# Designing a minibinder against an enterochelin esterase N-terminal domain-containing protein

The target was an enterochelin esterase N-terminal domain-containing protein from Enterobacteriaceae.

Target sequence: MLNMQQHPSAIASLRNQLAAGHIANLTDFWREAESLNVPLVTPVEGAEDEREVTFLWRARHPLQGVYLRLNRVTDKEHVEKGMMSALPETDIWTLTLRLPASYCGSYSLLEIPRHYG

Starting binder: SIFDHLPPVASYVMRLNGDTVTISSPSEIEFEVLSIDDDNGRVRVEFDGRTFEATVPRDDAEFIREYRRNPKPDDNMRAADILAEVIELAEQ

All structures and effects on binding described here were computational predictions, not measurements.

## Design 1: L16Y/G18P/E85N

Where L16Y/G18P/E85N was made, predicted affinity fell far below that of the starting binder, which remained the reference. The complex could not be modelled with confidence. Binder L16 had rested against target V53, L99 and Y103, G18 had hydrogen-bonded through its backbone to R51 and A101, and E85 had touched R72. Proline lacks an amide hydrogen and restricts the backbone, so it may have disrupted that loop.

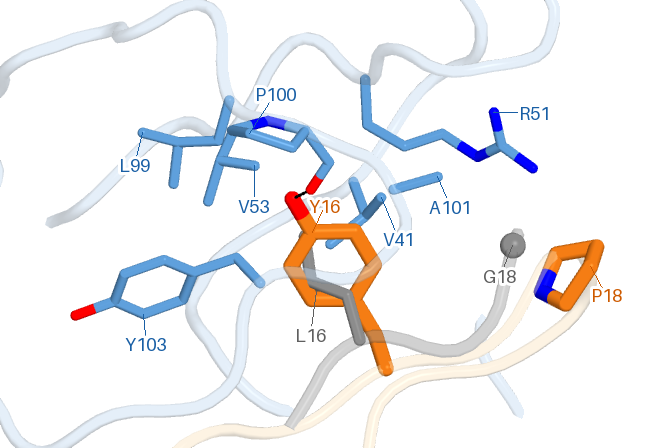
L16Y and G18P near target R51, V53, L99, A101 and Y103, with old side chains gray, new ones orange and target residues blue. These views use one predicted model apiece and draw its polar contacts as dashes; the text goes by what most predictions agree on, which may be fewer bonds.

## Design 2: A10G/I87L/E91R

For A10G/I87L/E91R, predicted binding weakened. Binder G10 kept the backbone hydrogen bond to target L109 but lacked the methyl group that had met W57. L87 only grazed target C104, while R91 gained contact with S102. The new contact probably did not repay the lost packing.

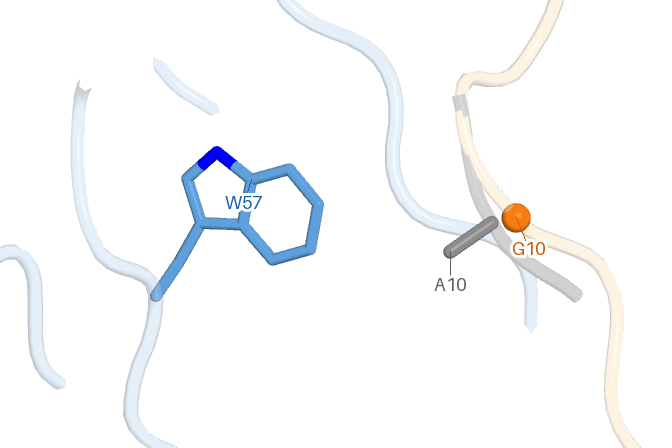
A10G beside target W57.

## Design 3: V9I/Y12N/E88Y

Next came V9I/Y12N/E88Y, and computed affinity worsened. Binder V9 had contacted target W57, L109 and E111 and paired with the L109 backbone; I9 merely brushed L109 and L110, suggesting that the strand had loosened. N12 held on to target Y107. Y88 lay against R72, P100 and Y103 but could not replace glutamate's salt bridge to R72.

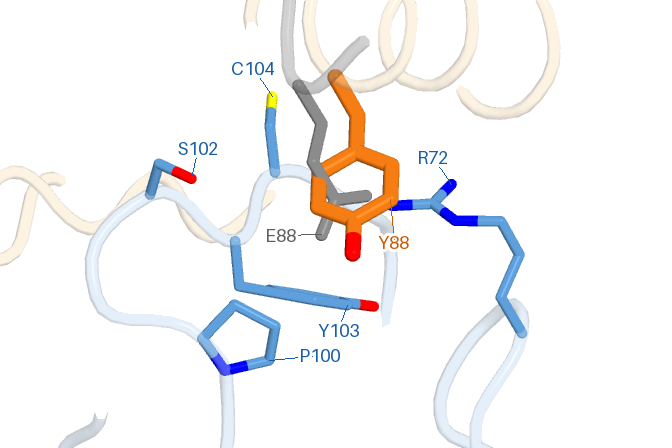
E88Y near target R72, P100 and Y103.

## Design 4: V13P/I23L

The upshot of V13P/I23L was a severe deterioration in predicted binding, with no reliable pose. Binder V13 had scarcely touched the target, but it sat within the strand that paired with target G105 and Y107, and proline suits such strands poorly. Any effect on the packing between binder position 23 and target P39 could not be seen.

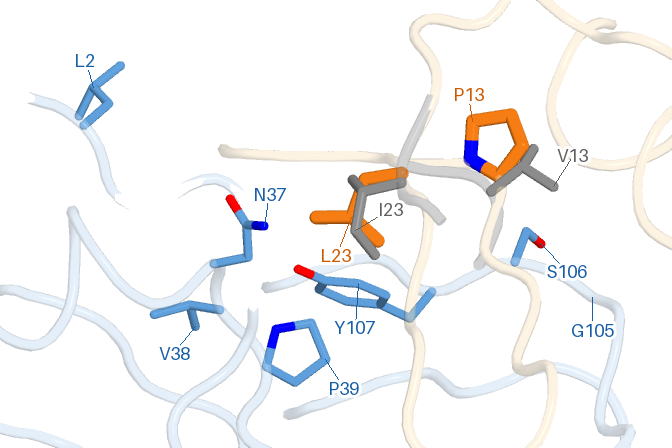
I23L and V13P near target P39, G105 and S106.

## Design 5: V13A/D81F/E88H

With V13A/D81F/E88H, modelled affinity dropped steeply. Binder position 13 remained marginal to the interface. On the second helix, F81 still touched target N71 but could not make aspartate's hydrogen bonds to S106, and H88 met R72 without a salt bridge. Losing both acidic anchors was a plausible cause.

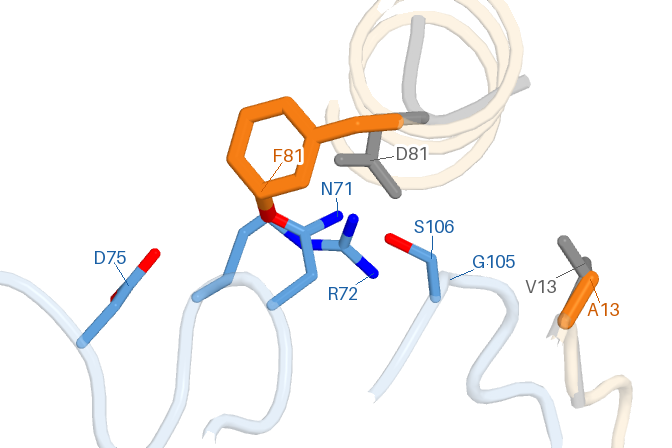
D81F and V13A near target N71, G105 and S106.

## Design 6: F3H/M77F

For F3H/M77F, predicted binding stayed about the same, and the reference was unchanged. Binder H3 retained target Y67, V79 and I112 while losing L110, and F77 sat against S106 as methionine had. Binder L6 picked up I112, and D81 a hydrogen bond to N71, so small gains may have balanced small losses.

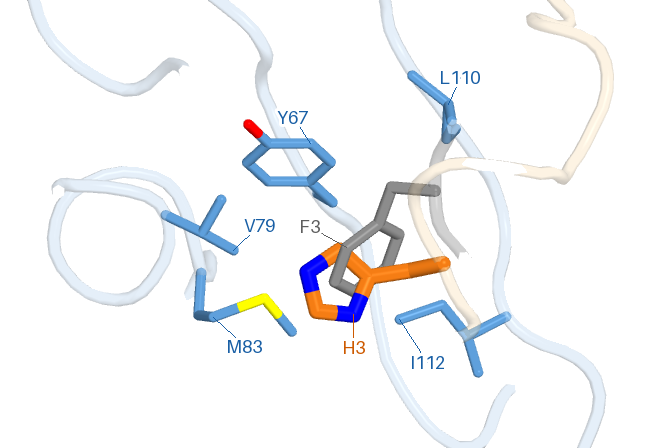
F3H among target Y67, V79, L110 and I112.

## Design 7: F3R/M14R

F3R/M14R followed, and expected affinity was much worse, with no dependable model of the complex. Both edits put a charge into largely nonpolar surroundings: binder F3 had lain on the target patch around Y67, and M14 among P39, F55, Y103 and Y107. Stripping water from arginine at either site would probably be costly.

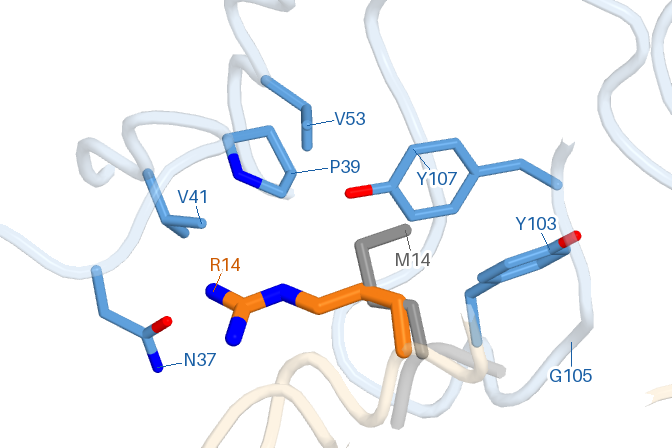
M14R near target P39, Y103 and Y107.

## Design 8: F3L/L16H/E88T

The result for F3L/L16H/E88T was poorer predicted binding. Binder L3 reached only Y67 and I112 of its target patch. H16 left target V53 and L99 and hydrogen-bonded to the backbone of P100 and A101. T88 hydrogen-bonded to R72 and the C104 backbone. These neutral bonds apparently did not make up for the lost hydrophobic packing and salt bridge.

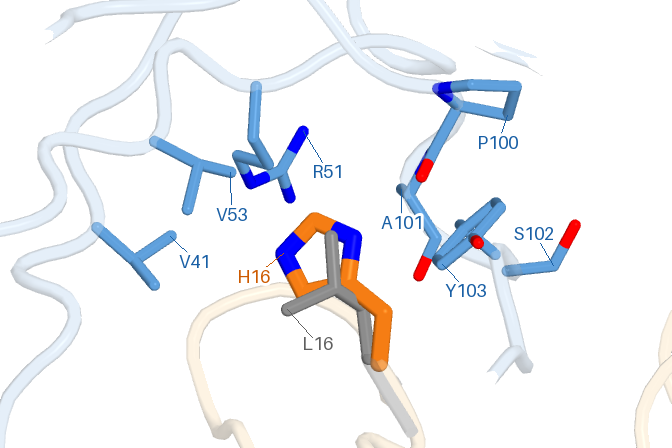
L16H near target R51, V53, P100, A101 and Y103.

## Design 9: S11Q/M14S/E88F

Where S11Q/M14S/E88F was introduced, computed affinity plunged. Binder Q11 lost the hydrogen bond to target S108. S14 kept its backbone pairing and touched Y107, but was too short for P39, F55 and Y103, probably leaving a hollow. F88 gave up the salt bridge to target R72, although binder E85 took it over.

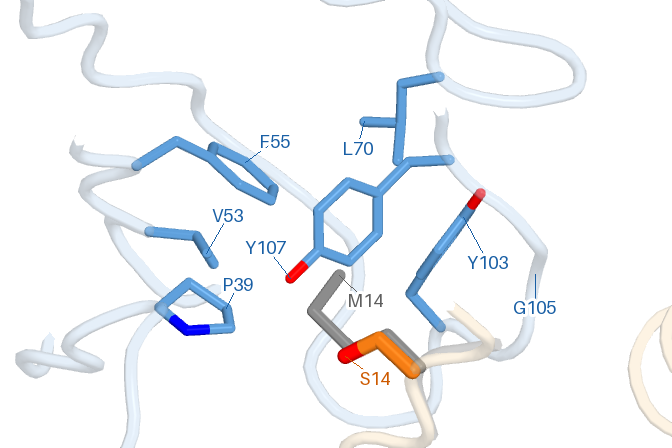
M14S near target P39, F55, Y103 and Y107.

## Design 10: P7E/S11T

For P7E/S11T, predicted binding grew stronger, and this design became the reference. Binder position 7 had no lasting target contact before or after, and T11 kept the hydrogen bond to target S108. Elsewhere, binder L6 gained L110 and E88 bonded to the C104 backbone, while D81 lost its bond to the S106 backbone. Threonine's preference for strands may have steadied the pairing, but the edits were not separated.

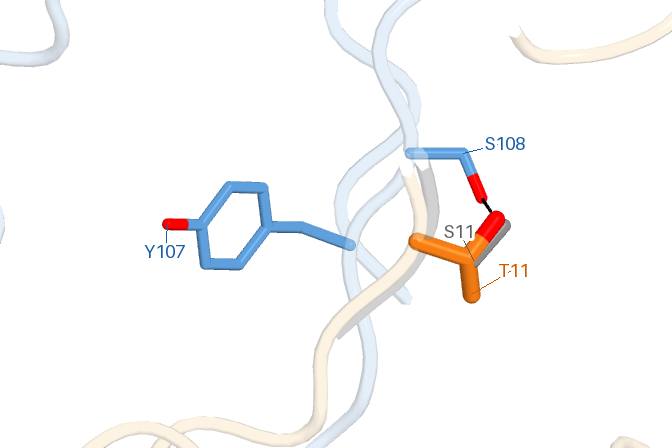
S11T beside target Y107 and S108.

## Design 11: I2F/A10Q/I87R

Then came I2F/A10Q/I87R, and modelled affinity declined against the new reference. Binder F2 only skimmed target Y116. Q10 kept W57 and added packing on L109, whereas R87 lost isoleucine's firm contact with C104, and E88 its bond to that residue's backbone. A looser helix may have outweighed the gain on the strand.

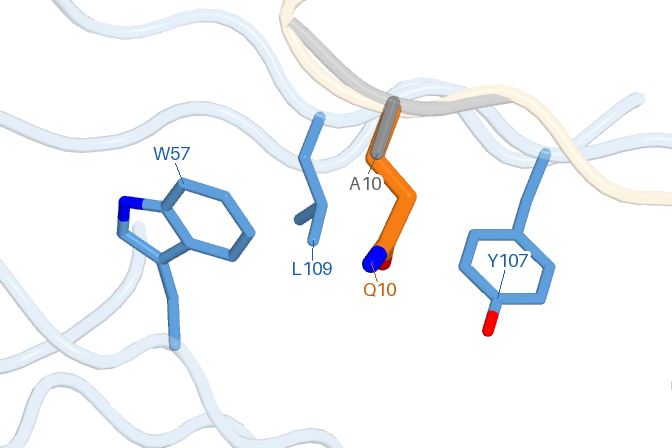
A10Q near target W57 and L109.

## Design 12: L6A/A10V/L16V

The outcome of L6A/A10V/L16V was a large loss in predicted binding. Binder A6 still touched target L110, and V10 met both W57 and L109. The shorter V16 lost L99 and lay against R51, A101 and Y103. Binder P8 also came away from target S108 and L110, so the strand may have seated less well at both ends.

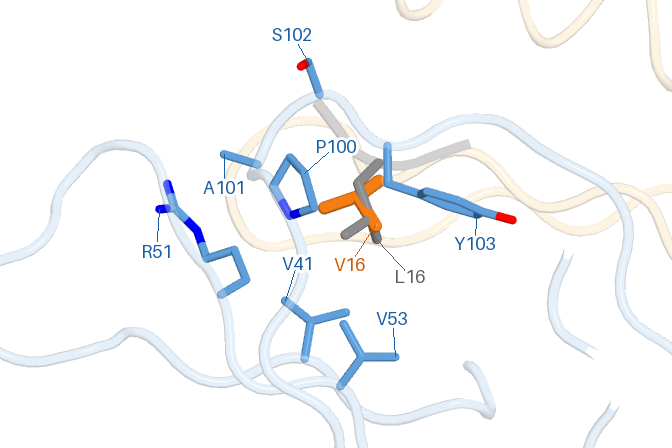
L16V near target R51, A101 and Y103.

## Design 13: I87V/E88S

With I87V/E88S, expected affinity slipped. Binder V87 still contacted target C104. S88 hydrogen-bonded to R72 but lost the salt bridge, the packing on Y103 and the bond to the C104 backbone. This suggested that glutamate's charge and reach mattered more than polarity alone.

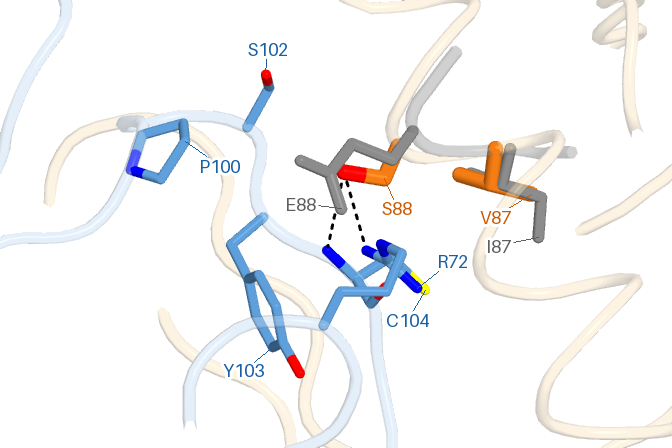
E88S and I87V near target R72, Y103 and C104.

## Design 14: V9I/L16F/D81L

For V9I/L16F/D81L, predicted binding shrank drastically, and no trustworthy pose emerged. The edits enlarged the binder side chains facing target W57 and L99 and removed the carboxylate that had bonded to S106. Crowding or the lost polar anchor could have been responsible, but there were no new contacts to judge by.

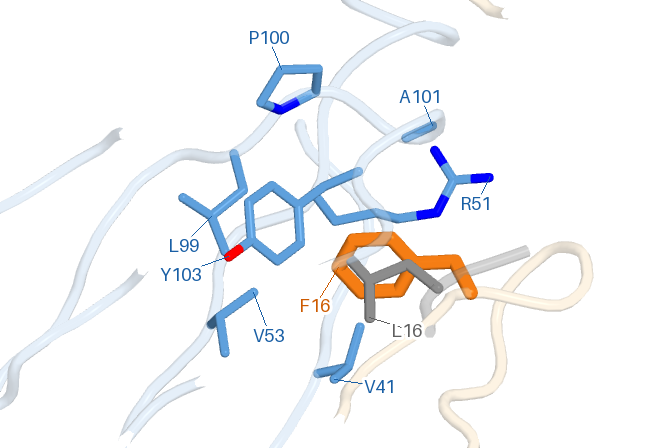
L16F near target V53, L99 and Y103.

## Design 15: L6F/Y12H

L6F/Y12H was next, and computed affinity worsened greatly. Binder F6 moved from target L110 to P113 and Y116, while H12 kept both packing and backbone pairing with Y107. Binder V21 traded target V38 for P39, and E88 lost its bond to C104. These modest shifts did not explain so large a fall.

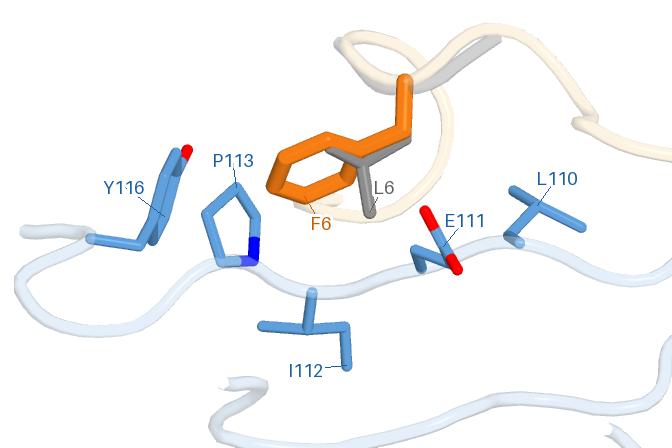
L6F near target L110, P113 and Y116.

## Design 16: L16M/D81E/I87A

The verdict on L16M/D81E/I87A was weaker predicted binding. Binder M16 kept leucine's target contacts and added R51, V53 and A101. The helix fared less well: E81 lost N71 and the hydrogen bond to S106, while A87 and the unchanged A84 drew away from C104. Charge alone seemed insufficient at position 81, where aspartate's length may have mattered.

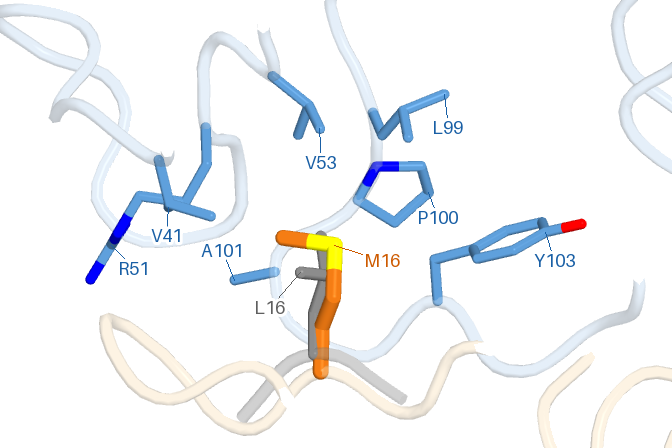
L16M among target R51, V53, L99, A101 and Y103.

## Design 17: V13A/M77E

Where V13A/M77E was made, modelled affinity went down. Both binder positions only brushed the target around S106, before and after. Binder L6 lost target L110, V21 lost V38 and E88 lost its bond to C104, though I23 and D81 gained contacts. The cause was unclear and may have been indirect.

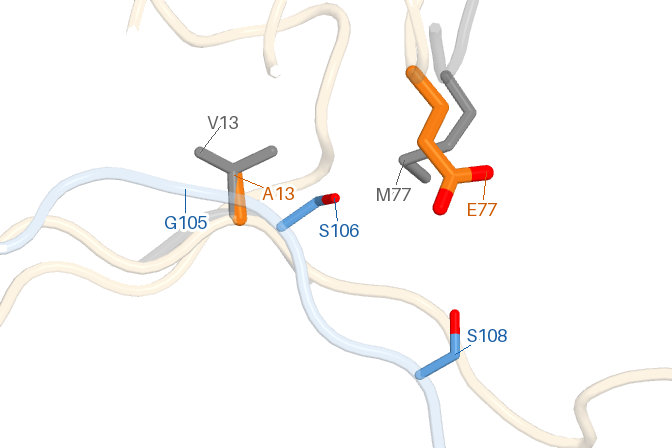
V13A and M77E near target G105, S106 and S108.

## Design 18: F3L/I23T/P26V

For F3L/I23T/P26V, predicted binding strengthened greatly, making this the reference. Binder L3 kept target Y67, V79 and I112, losing M83, and neighbouring D4 formed a salt bridge with K76. Where I23 had simply rested on target V38, T23 hydrogen-bonded to its backbone and packed on Y107. Binder Y12 also gained L109, while V26, like the proline, made no persistent contact.

Threonine offers both a hydroxyl and a methyl group, which may have suited a site with an available backbone partner beside an aromatic ring. No edit could take sole credit, however, and F3L had also appeared in the weaker design 8.

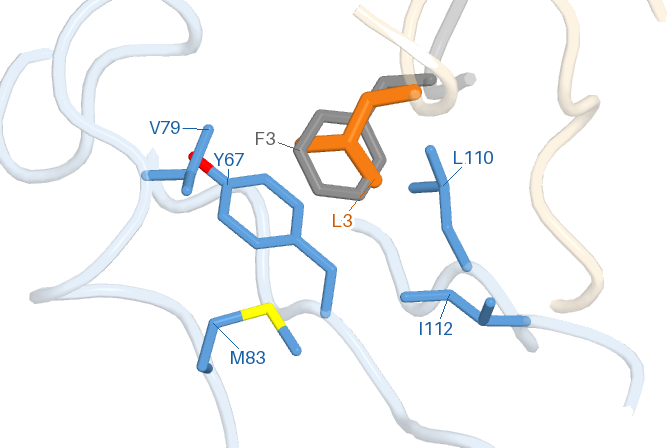
F3L among target Y67, V79, M83 and I112.

## Design 19: T11S/T23I/E88Y

With T11S/T23I/E88Y, expected affinity worsened sharply. Binder S11 still bonded to target S108. I23 lost the hydrogen bond to V38, instead pairing with target L2 and packing on L2, V38, P39 and Y107. Y88 spread over R72, P100 and their neighbours without a salt bridge, and the bridge from binder D4 to K76 disappeared too. Broader packing apparently could not replace those polar interactions.

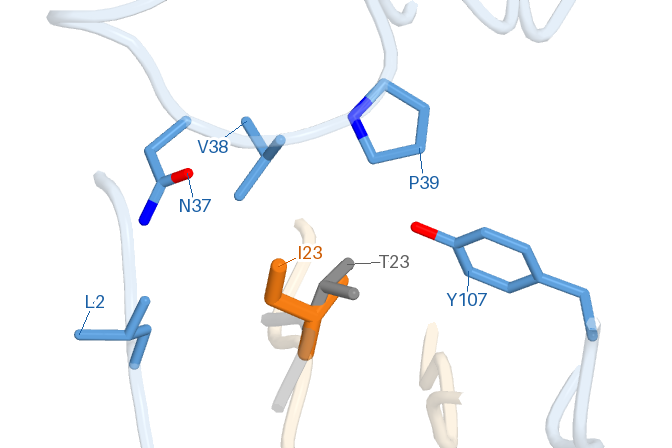
T23I near target L2, V38, P39 and Y107.

## The final binder

Design 18 was the best overall, carrying F3L/P7E/S11T/I23T/P26V. It had a confidently modelled interface and was predicted to bind far better than the starting binder.

Final sequence: SILDHLEPVATYVMRLNGDTVTTSSVSEIEFEVLSIDDDNGRVRVEFDGRTFEATVPRDDAEFIREYRRNPKPDDNMRAADILAEVIELAEQ

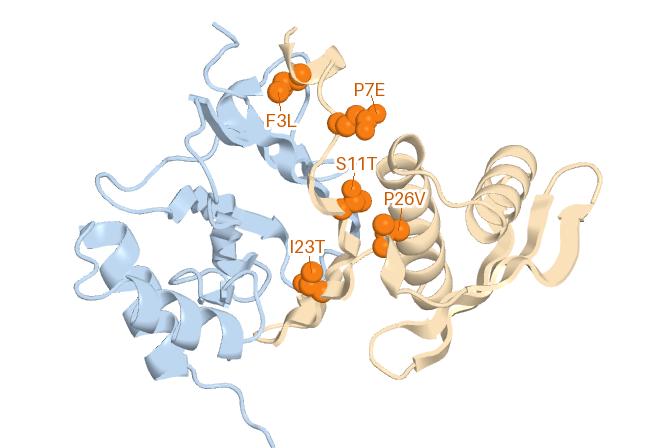
The whole final complex, with the target pale blue, the binder pale orange and side chains that differ from the start as orange spheres.

## What this target wants from a binder

The predictions favored an unbroken binder strand, with backbone bonds from V9, A10, Y12, M14 and L16 to target L109, Y107, G105 and Y103, extended by G18 to A101. Along it, they favored small hydrophobic residues at 9 and 10 against W57, a small hydroxyl-bearing residue at 11 for S108, methionine at 14 among P39, F55, Y103 and Y107, and leucine at 16 against Y103.

Around that strand, the best model placed binder L3 and L6 on the target's hydrophobic patch around I112, T23 by the V38 backbone, and I87 on C104. Acidic binder residues met the target's basic ones: D4 with K76, D19 with R51, D81 with R69 and E88 with R72. D81 also hydrogen-bonded to S106.

The predictions disfavored proline at 13 or 18, a charged or very short side chain at 14, aromatic rings at 16, and replacing D81 or E88, even when the substitute touched more of the target. Because every design combined edits, these preferences were inferred from patterns and not established residue by residue.